User: The target is the bacterial [ribosomal protein bS18]-alanine N-acetyltransferase: MNIRASEETDLARILQIENSVFQNSAWTRAMISDELTLNVDRKTWVIDSNKELVGYCMLRYGPNEVHLVNMAVDPSLQKMGIGKKLLIHFLDNIPKYSSAYLEVKRGNFPAIKLYLNAGFKDISIREGYYPDGEDAIVMCLNK

The starting binder is an antibody Fv: VH: EVQLQQSGAELVRPGALVKLSCKASGFDITNFYIHWVKQRPEQGLELIGWINPKSGRTIYDPKFQDKASITADTSSNTAYLQLSSLTSEDTAVYYCARATLLGMRYWGQGTTLTVSS VL: DIKMTQSPSSMSASLGESVTITCKASRDIHGFLSWYQQKPWKSPKTLIYYAGYLQDGVPSRFSGSGSGQDYSLTISSLESDDTATYYCLQAFDKLWTFGSGTKLELK

The predicted pose of the binder on its target:
């Protein structure tokens, strides 16, 4: 498995995974395309398996802060530690003394466990954050 | 340092109304739920209810629906528990707690309420 | 309304021993379970959240485990300061419920 920076040609495959994982809560094609556009304030890491993109994480940067704004793994390859590999890579590639932030759906039990095991702490609540009305747990990790 | 400082002990007569306070320091209460918990002498812990201070939304255990009113003042970073129509069954220690969706994480020191006959 | 069955109601153990306290939920709570320690005349103190994660400042001799409906708190290498009542709490539905408590005394 190989982790690399995203390319704009990854859009179709990322959108396929996005719709499969998030369904009615998936980001639109326009939102994904905007996220993949070259910009100093954002980065997307992707992971390839057998020459096919199987997962991604999308980051936005602020002063001394990094926000994990989206992350997904191909459902057919879940439980193979791909999410953990992406998360470790992300955390290894942010500036020293930065804070990493994310929101996770309260019902996404595998993701909550993944982030807690990586050292993230729950620091806030966003009620009704998601389109389906589900609450978000806001989590932070300080490097 | 995260702290929840509760108001002092209360001695009240049956039928009275009391308002207990829980002042937060070291954090903004609008980022968390504030829960209120009752403990009668030598008894277990029981949830009264909770508030989301950002929206003012509250949830109560049915046992307390007509007994308790939970409010918050975000400008003073303080949550309140009001108890009405007091009886000897309301004699207890009352705790506030800061919570996320993963549970109650930080507790106030408690306020003792005594309802004398 | 999720019922929590905590056992035992009381126990005695010796210094240096290991003890386990259990909580069973009436339905799957997906790891949304916390453990609290309460010493006489003191407020509860958070030990464990989300089944197995230590609250900051809690010694690693406290550990939590479990999934689904069945959860446990293990206290290893008991110290005299561990004399307390221990409570579980489910945090899964809108109305959270405590277990009835376990009173632990050192012999």
């Amino acid at each position: 498995m190989n982790i690399r920076a995203s390319e704009e040609t990854d859009l179709a495959r990322i959108l396929q995974i996005e719709n499969s994982v998030f369904q009615n809560s998936a980001w639109t094609r326009a939102m994904i395309s905007d996220e993949l556009t070259l910009n100093v304030d954002r980065k997307t890491w992707v992971i390839d398996s057998n020459k096919e993109l199987v997962g991604y994480c999308m980051l936005r940067y602020g002063p001394n802060e990094v926000h994990l704004v989206n992350m997904a793994v191909d459902p057919s390859l879940q439980k193979m530690g791909i999410g953990k590999k992406l998360l470790i890579h992300f955390l290894d590639n942010i500036p020293k003394y930065s804070s990493a932030y994310l929101e996770v759906k309260r019902g996404n039990f595998p993701a909550i466990k993944l982030y807690l095991n990586a050292g993230f702490k729950d620091i806030s609540i966003r009620e009704g954050y998601y389109p389906d009305g589900e609450d978000a747990i806001v989590m932070c990790l300080n490097k | 340092e995260v702290q929840l400082q509760q108001s002092g002990a209360e001695l009240v007569r049956p039928g009275a109304l009391v308002k207990l306070s829980c002042k937060a320091s070291g954090f903004d209460i609008t980022n968390f739920y504030i829960h209120w918990v009752k403990q009668r002498p030598e008894q277990g812990l029981e949830l009264i209810g909770w508030i989301n201070p950002k929206s003012g939304r509250t949830i109560y255990d049915p046992k307390f629906q007509d007994k308790a009113s939970i409010t918050a003042d975000t400008s003073s970073n303080t949550a309140y528990l009001q108890l009405s129509s007091l009886t000897s069954e309301d004699t207890a220690v009352y705790y506030c707690a800061r919570a996320t969706l993963l549970g109650m994480r930080y507790w106030g020191q408690g306020t003792t309420l005594t309802v004398s006959s | 309304d999720i019922k929590m069955t905590q056992s035992p109601s009381s126990m005695s153990a010796s210094l240096g021993e290991s003890v386990t306290i259990t909580c069973k939920a009436s339905r799957d709570i997906h790891g949304f379970l916390s453990w609290y320690q309460q010493k006489p005349w003191k407020s509860p103190k958070t030990l464990i959240y989300y089944a197995g994660y230590l609250q900051d400042g809690v010694p690693s001799r406290f550990s939590g485990s479990g999934s689904g409906q069945d959860y446990s708190l293990t206290i290893s290498s008991l110290e005299s300061d561990d004399t307390a009542t221990y409570y579980c709490l489910q945090a899964f539905d809108k109305l959270w419920t405590f277990g009835s408590g376990t009173k632990l005394e050192l012999k």

Where does it sit?

Reply: The light chain covers the target's Arg106 and the helix from Phe109 to Asn117. The heavy chain lies mainly along the target's strand from Asp122 to Ile125, reaching Glu127 and Ile137. Numbering runs sequentially along each chain, not by an antibody scheme. All complexes here are modelled, so the binding outcomes are predictions, not measurements.

User: The first trial makes light Y53I and W96P. Tyr53 touches the target's Leu116 and hydrogen-bonds to Asn117, while Trp96 has no stable contact. What happens?

Reply: Predicted binding is improved, and both mutations enter the baseline. Ile53 keeps only Leu116, and Pro96 stays off the target. Light Tyr49 now meets Leu116, and light Tyr50 gains Lys113 and a hydrogen bond to Phe109's backbone, though heavy Asn31 loses its backbone bond to Ser124. A closer fit against the helix may explain the gain, but neither mutation can be credited alone.

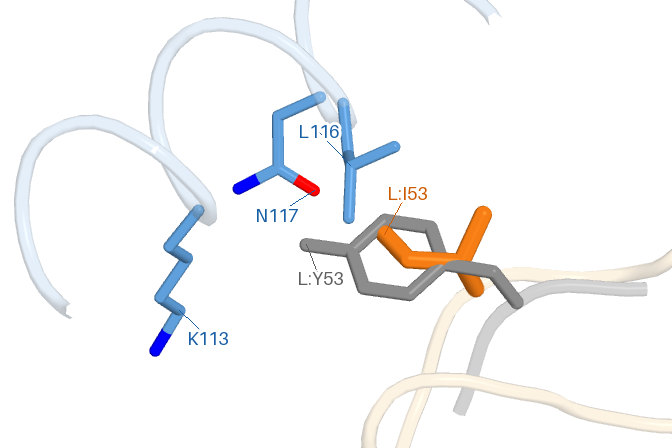
Light Y53I near Lys113, Leu116 and Asn117, with the old side chain gray, the new one orange and target residues blue. Each close-up shows one of several predicted models, with close polar atoms joined by dashes; the text follows the consensus of the predictions, so the two can differ.

User: What about heavy L101P? Leu101 rests against the target's Arg106, Ile125 and Ile137.

Reply: Predicted binding is essentially unchanged, so the baseline stays. Proline reaches the same three residues, suggesting that its nonpolar ring can substitute for leucine here.

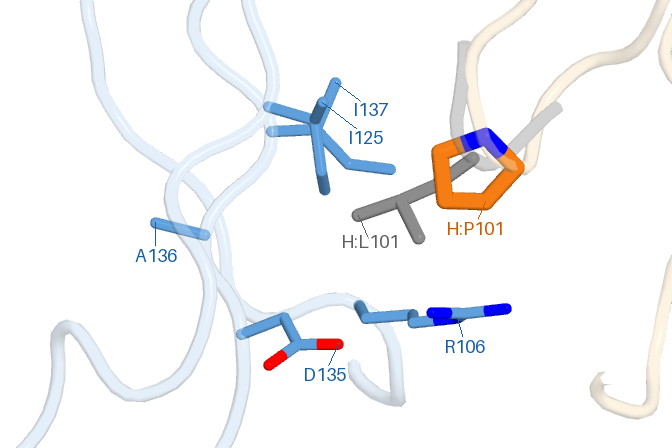
Heavy L101P with the target's Arg106, Ile125 and Ile137.

User: Next come heavy Y33G and light H30Q. Tyr33 lies against the target's Ile125 and Glu127, hydrogen-bonding to the latter, and His30 touches Phe109.

Reply: The pair is far less likely to bind, by the model, which cannot place it reliably on the target. Removing two rings probably costs packing at both ends of the site, though their shares are unknown.

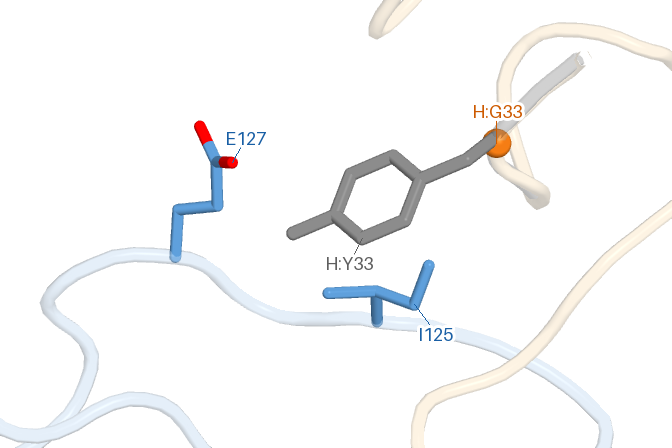
Heavy Y33G, overlaid on the baseline's pose, near Ile125 and Glu127.

User: And heavy Y33V alone, replacing that same tyrosine?

Reply: Computed binding goes down sharply. Valine still touches Ile125 but loses Glu127 entirely, which suggests that tyrosine's reach and hydroxyl matter beyond simple hydrophobic contact.

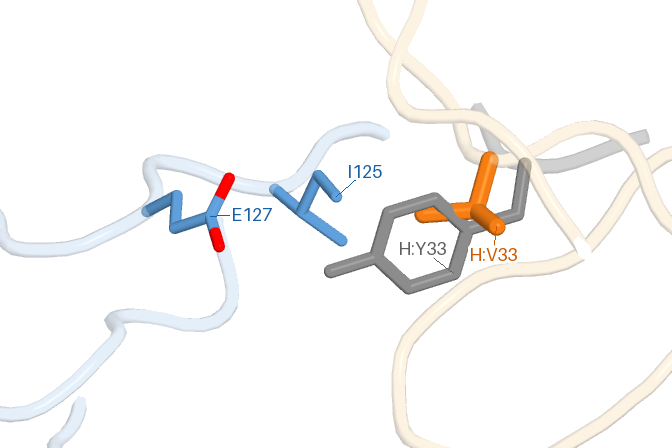
Heavy Y33V beside the target's Ile125 and Glu127.

User: How do heavy R105P and light I53V fare? Arg105 forms a salt bridge with the target's Asp122, and Ile53 touches Leu116.

Reply: They bring a large predicted loss, with no trustworthy pose to inspect. Proline cannot form the salt bridge and may distort heavy CDR3, but the smaller valine could also contribute.

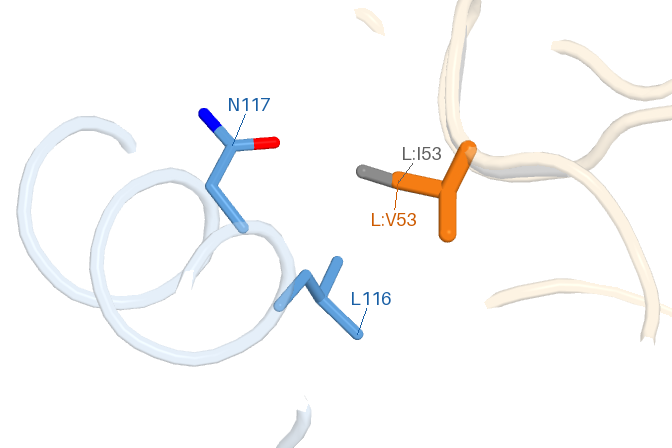
Light I53V near the target's Leu116 and Asn117.

User: Heavy Arg57 has a salt bridge with the target's Glu127. What does R57H do?

Reply: Predicted binding is reduced. Histidine makes no lasting target contact, probably because it is shorter and mostly uncharged.

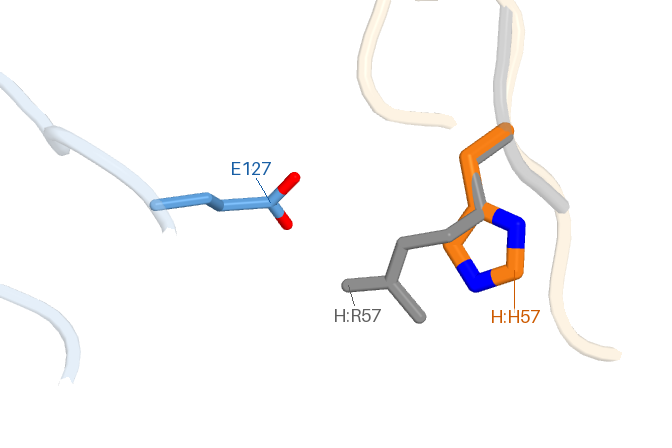
Heavy R57H with the target's Glu127.

User: Now take heavy S55R with light Y50S. Ser55 grazes the target's Glu127, while Tyr50 contacts Ile112, Lys113, Leu116 and Phe109's backbone.

Reply: Computed binding drops steeply. Arg55 adds a salt bridge to Glu127, but Ser50 only brushes Leu116, and light Tyr49 loses that residue. The lost aromatic cover on the helix likely outweighs the new charge pair, although neither mutation is tested alone.

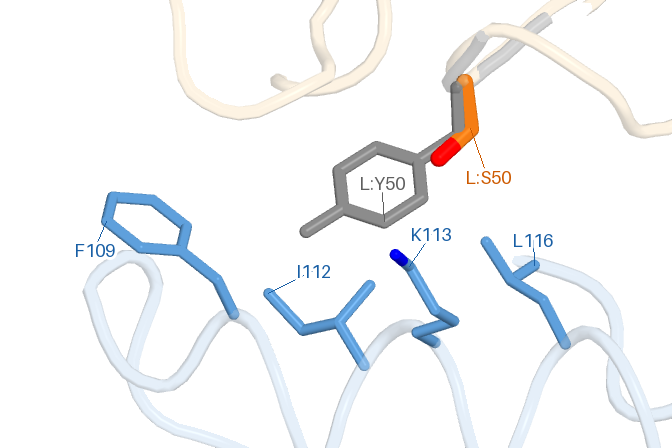
Light Y50S facing the target's Phe109, Ile112, Lys113 and Leu116.

User: What about heavy L101T with light D93R? Leu101 touches the target's Arg106, Ile125 and Ile137, and Asp93 only skims Arg106.

Reply: This variant is much less likely to bind, by the model. Thr101 loses both isoleucines, which proline retains, and Arg93 puts a positive charge near Arg106. Poorer nonpolar packing, repulsion or both could be responsible.

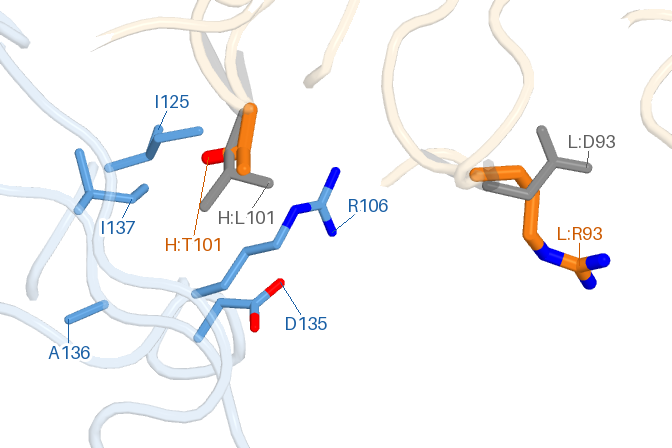
Heavy L101T and light D93R around Arg106, Ile125 and Ile137.

User: Does light I53Q change anything? Ile53 contacts only the target's Leu116.

Reply: Predicted binding is about level, and the baseline holds. Glutamine keeps Leu116 and restores a hydrogen bond to Asn117, so that bond seems to add little overall.

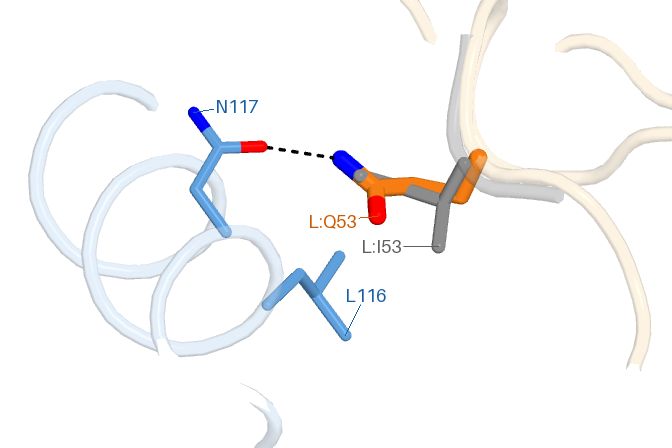
Light I53Q beside the target's Leu116 and Asn117.

User: And heavy R57P, at the arginine paired with the target's Glu127?

Reply: The predicted loss is large, and the model finds no dependable placement. Like histidine, proline gives up arginine's reach and charge, and its rigid backbone may also disturb heavy CDR2.

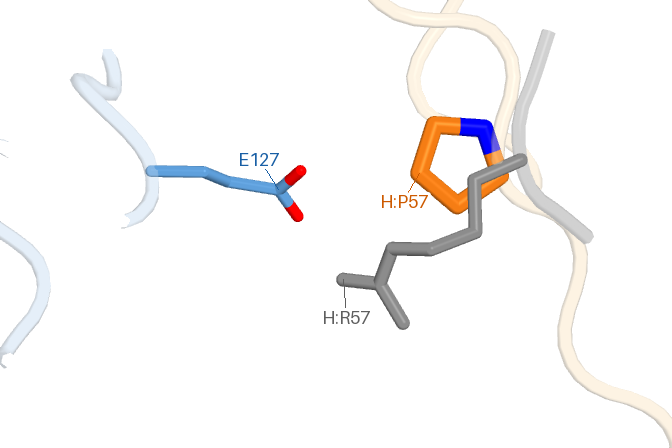
Heavy R57P, superimposed on the baseline's pose, near Glu127.

User: Light Gly52 has no persistent target contact. What does G52D do?

Reply: Computed binding goes up, and this becomes the baseline. Asp52 forms a salt bridge with the target's Lys113, and light Tyr50's backbone now hydrogen-bonds to that lysine, though light Ala91 loses a bond to Arg106. The gain probably comes from pairing a free positive charge without sacrificing an existing side chain.

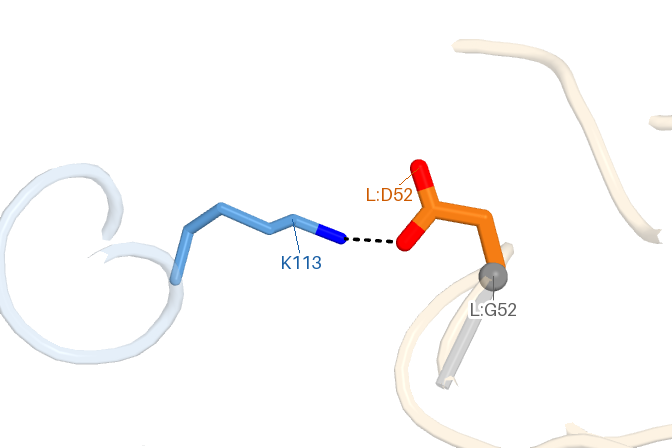
Light G52D with the target's Lys113.

User: Next are light F32N and Y50W. Phe32 touches the target's Arg106 and Phe109. Tyr50 lies along Ile112, Lys113 and Leu116, hydrogen-bonding to Lys113 and Phe109's backbone.

Reply: Predicted binding is reduced. Trp50 still covers the helix but lacks the bond to Phe109. Asn32 loses both its partners, and light Phe92 lets go of Arg106. Weaker packing around Arg106 is a plausible cause, though tryptophan may share the blame.

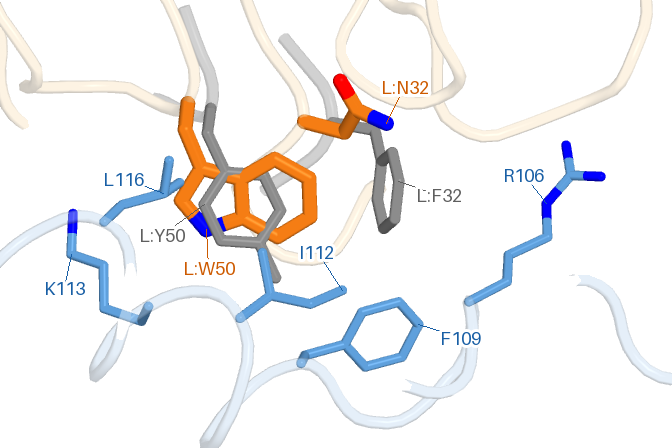
Light Y50W and F32N with Arg106, Phe109, Ile112, Lys113 and Leu116.

User: How about heavy L102I with light F32Y? Leu102 meets the target's Ile112, Leu116, Asp122 and Ile137, and Phe32 meets Arg106 and Phe109.

Reply: The result is a predicted loss. Ile102 misses Ile112. Tyr32 keeps Phe109 and hydrogen-bonds to Arg106's backbone, but neither it nor light Phe92 lies against that arginine any longer. Exact shape seems to matter at one or both positions.

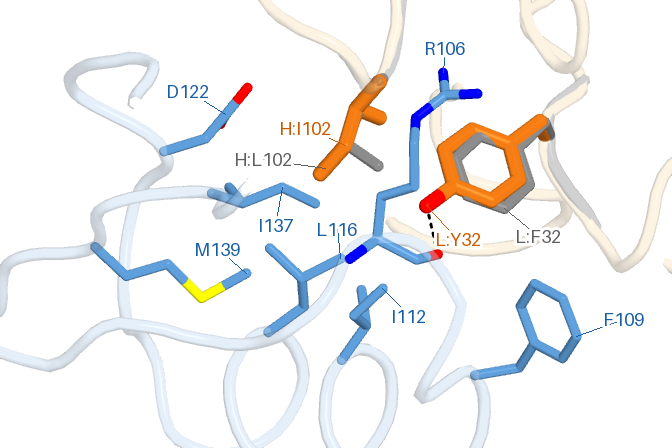
Heavy L102I and light F32Y with Arg106, Phe109, Ile112, Leu116, Asp122 and Ile137.

User: Heavy Thr100 touches and hydrogen-bonds to the target's Asp122. What follows from T100N?

Reply: Computed binding falls a long way. Asparagine keeps both interactions and adds Ile125, while light Phe92 loses its packing against Arg106. These contacts do not explain so large a drop.

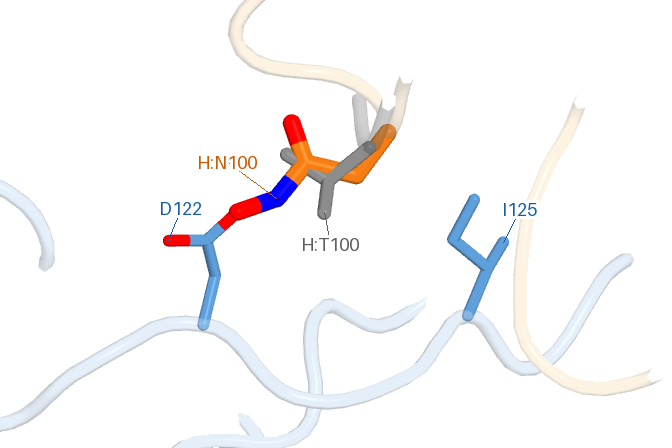
Heavy T100N beside the target's Asp122 and Ile125.

User: What about light D52E and I53R? Asp52 pairs with the target's Lys113, and Ile53 touches Leu116.

Reply: Predicted binding is greatly reduced. Glu52 keeps the salt bridge, and Arg53 touches Leu116 and hydrogen-bonds to its backbone and to Asn117. However, light Tyr49 loses Leu116, and light Tyr50 loses both hydrogen bonds. One or both longer side chains may shift the loop on the helix.

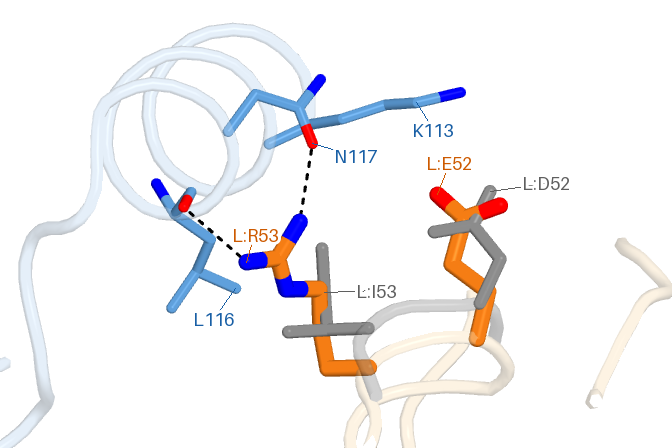
Light I53R and D52E near Lys113, Leu116 and Asn117.

User: And light F92A? Phe92 rests on the target's Arg106 and Phe109, with a hydrogen bond from its backbone to Arg106.

Reply: It is less likely to bind, by the model. The backbone bond survives but both side-chain contacts vanish, so the ring itself appears to contribute.

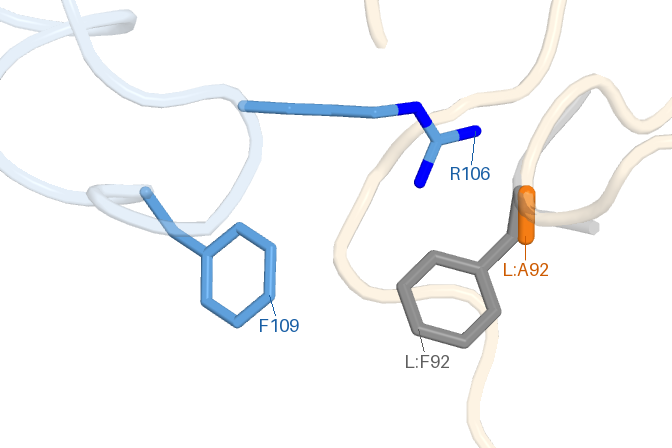
Light F92A with the target's Arg106 and Phe109.

User: Which design is best overall?

Reply: The one carrying light G52D, Y53I and W96P, whose predicted binding is greatly improved over the start, with a confidently modelled interface. Its sequence is: VH: EVQLQQSGAELVRPGALVKLSCKASGFDITNFYIHWVKQRPEQGLELIGWINPKSGRTIYDPKFQDKASITADTSSNTAYLQLSSLTSEDTAVYYCARATLLGMRYWGQGTTLTVSS VL: DIKMTQSPSSMSASLGESVTITCKASRDIHGFLSWYQQKPWKSPKTLIYYADILQDGVPSRFSGSGSGQDYSLTISSLESDDTATYYCLQAFDKLPTFGSGTKLELK

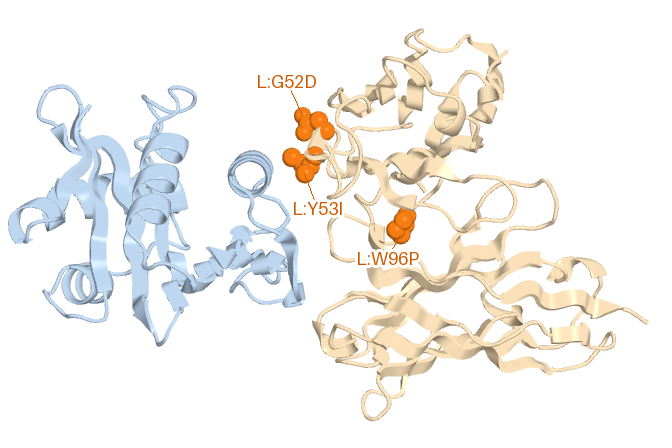
The final complex, with the target pale blue, the binder pale orange and the mutated side chains as orange spheres.

User: So what does this target want from a binder?

Reply: The predictions favor nonpolar packing bordered by matched charges. On the light chain, that means phenylalanines at 32 and 92 against the target's Arg106 and Phe109, Tyr50 along the helix, and Asp52 opposite Lys113. Light position 53 accepts isoleucine or glutamine beside Leu116.

On the heavy chain, they favor Tyr33 and Arg57 at the target's Glu127, Thr100 and Arg105 at Asp122, leucine or proline at 101 against Ile125 and Ile137, and Leu102 reaching Ile112. Support for light Phe32 and Tyr50, and for heavy Leu102 and Arg105, comes only from paired mutations.

Avoid shrinking the contacting aromatics, replacing the salt-bridging arginines, putting asparagine at heavy 100, or lengthening light 52 and 53 together. In these models, a new polar bond does not rescue a variant that gives up established packing.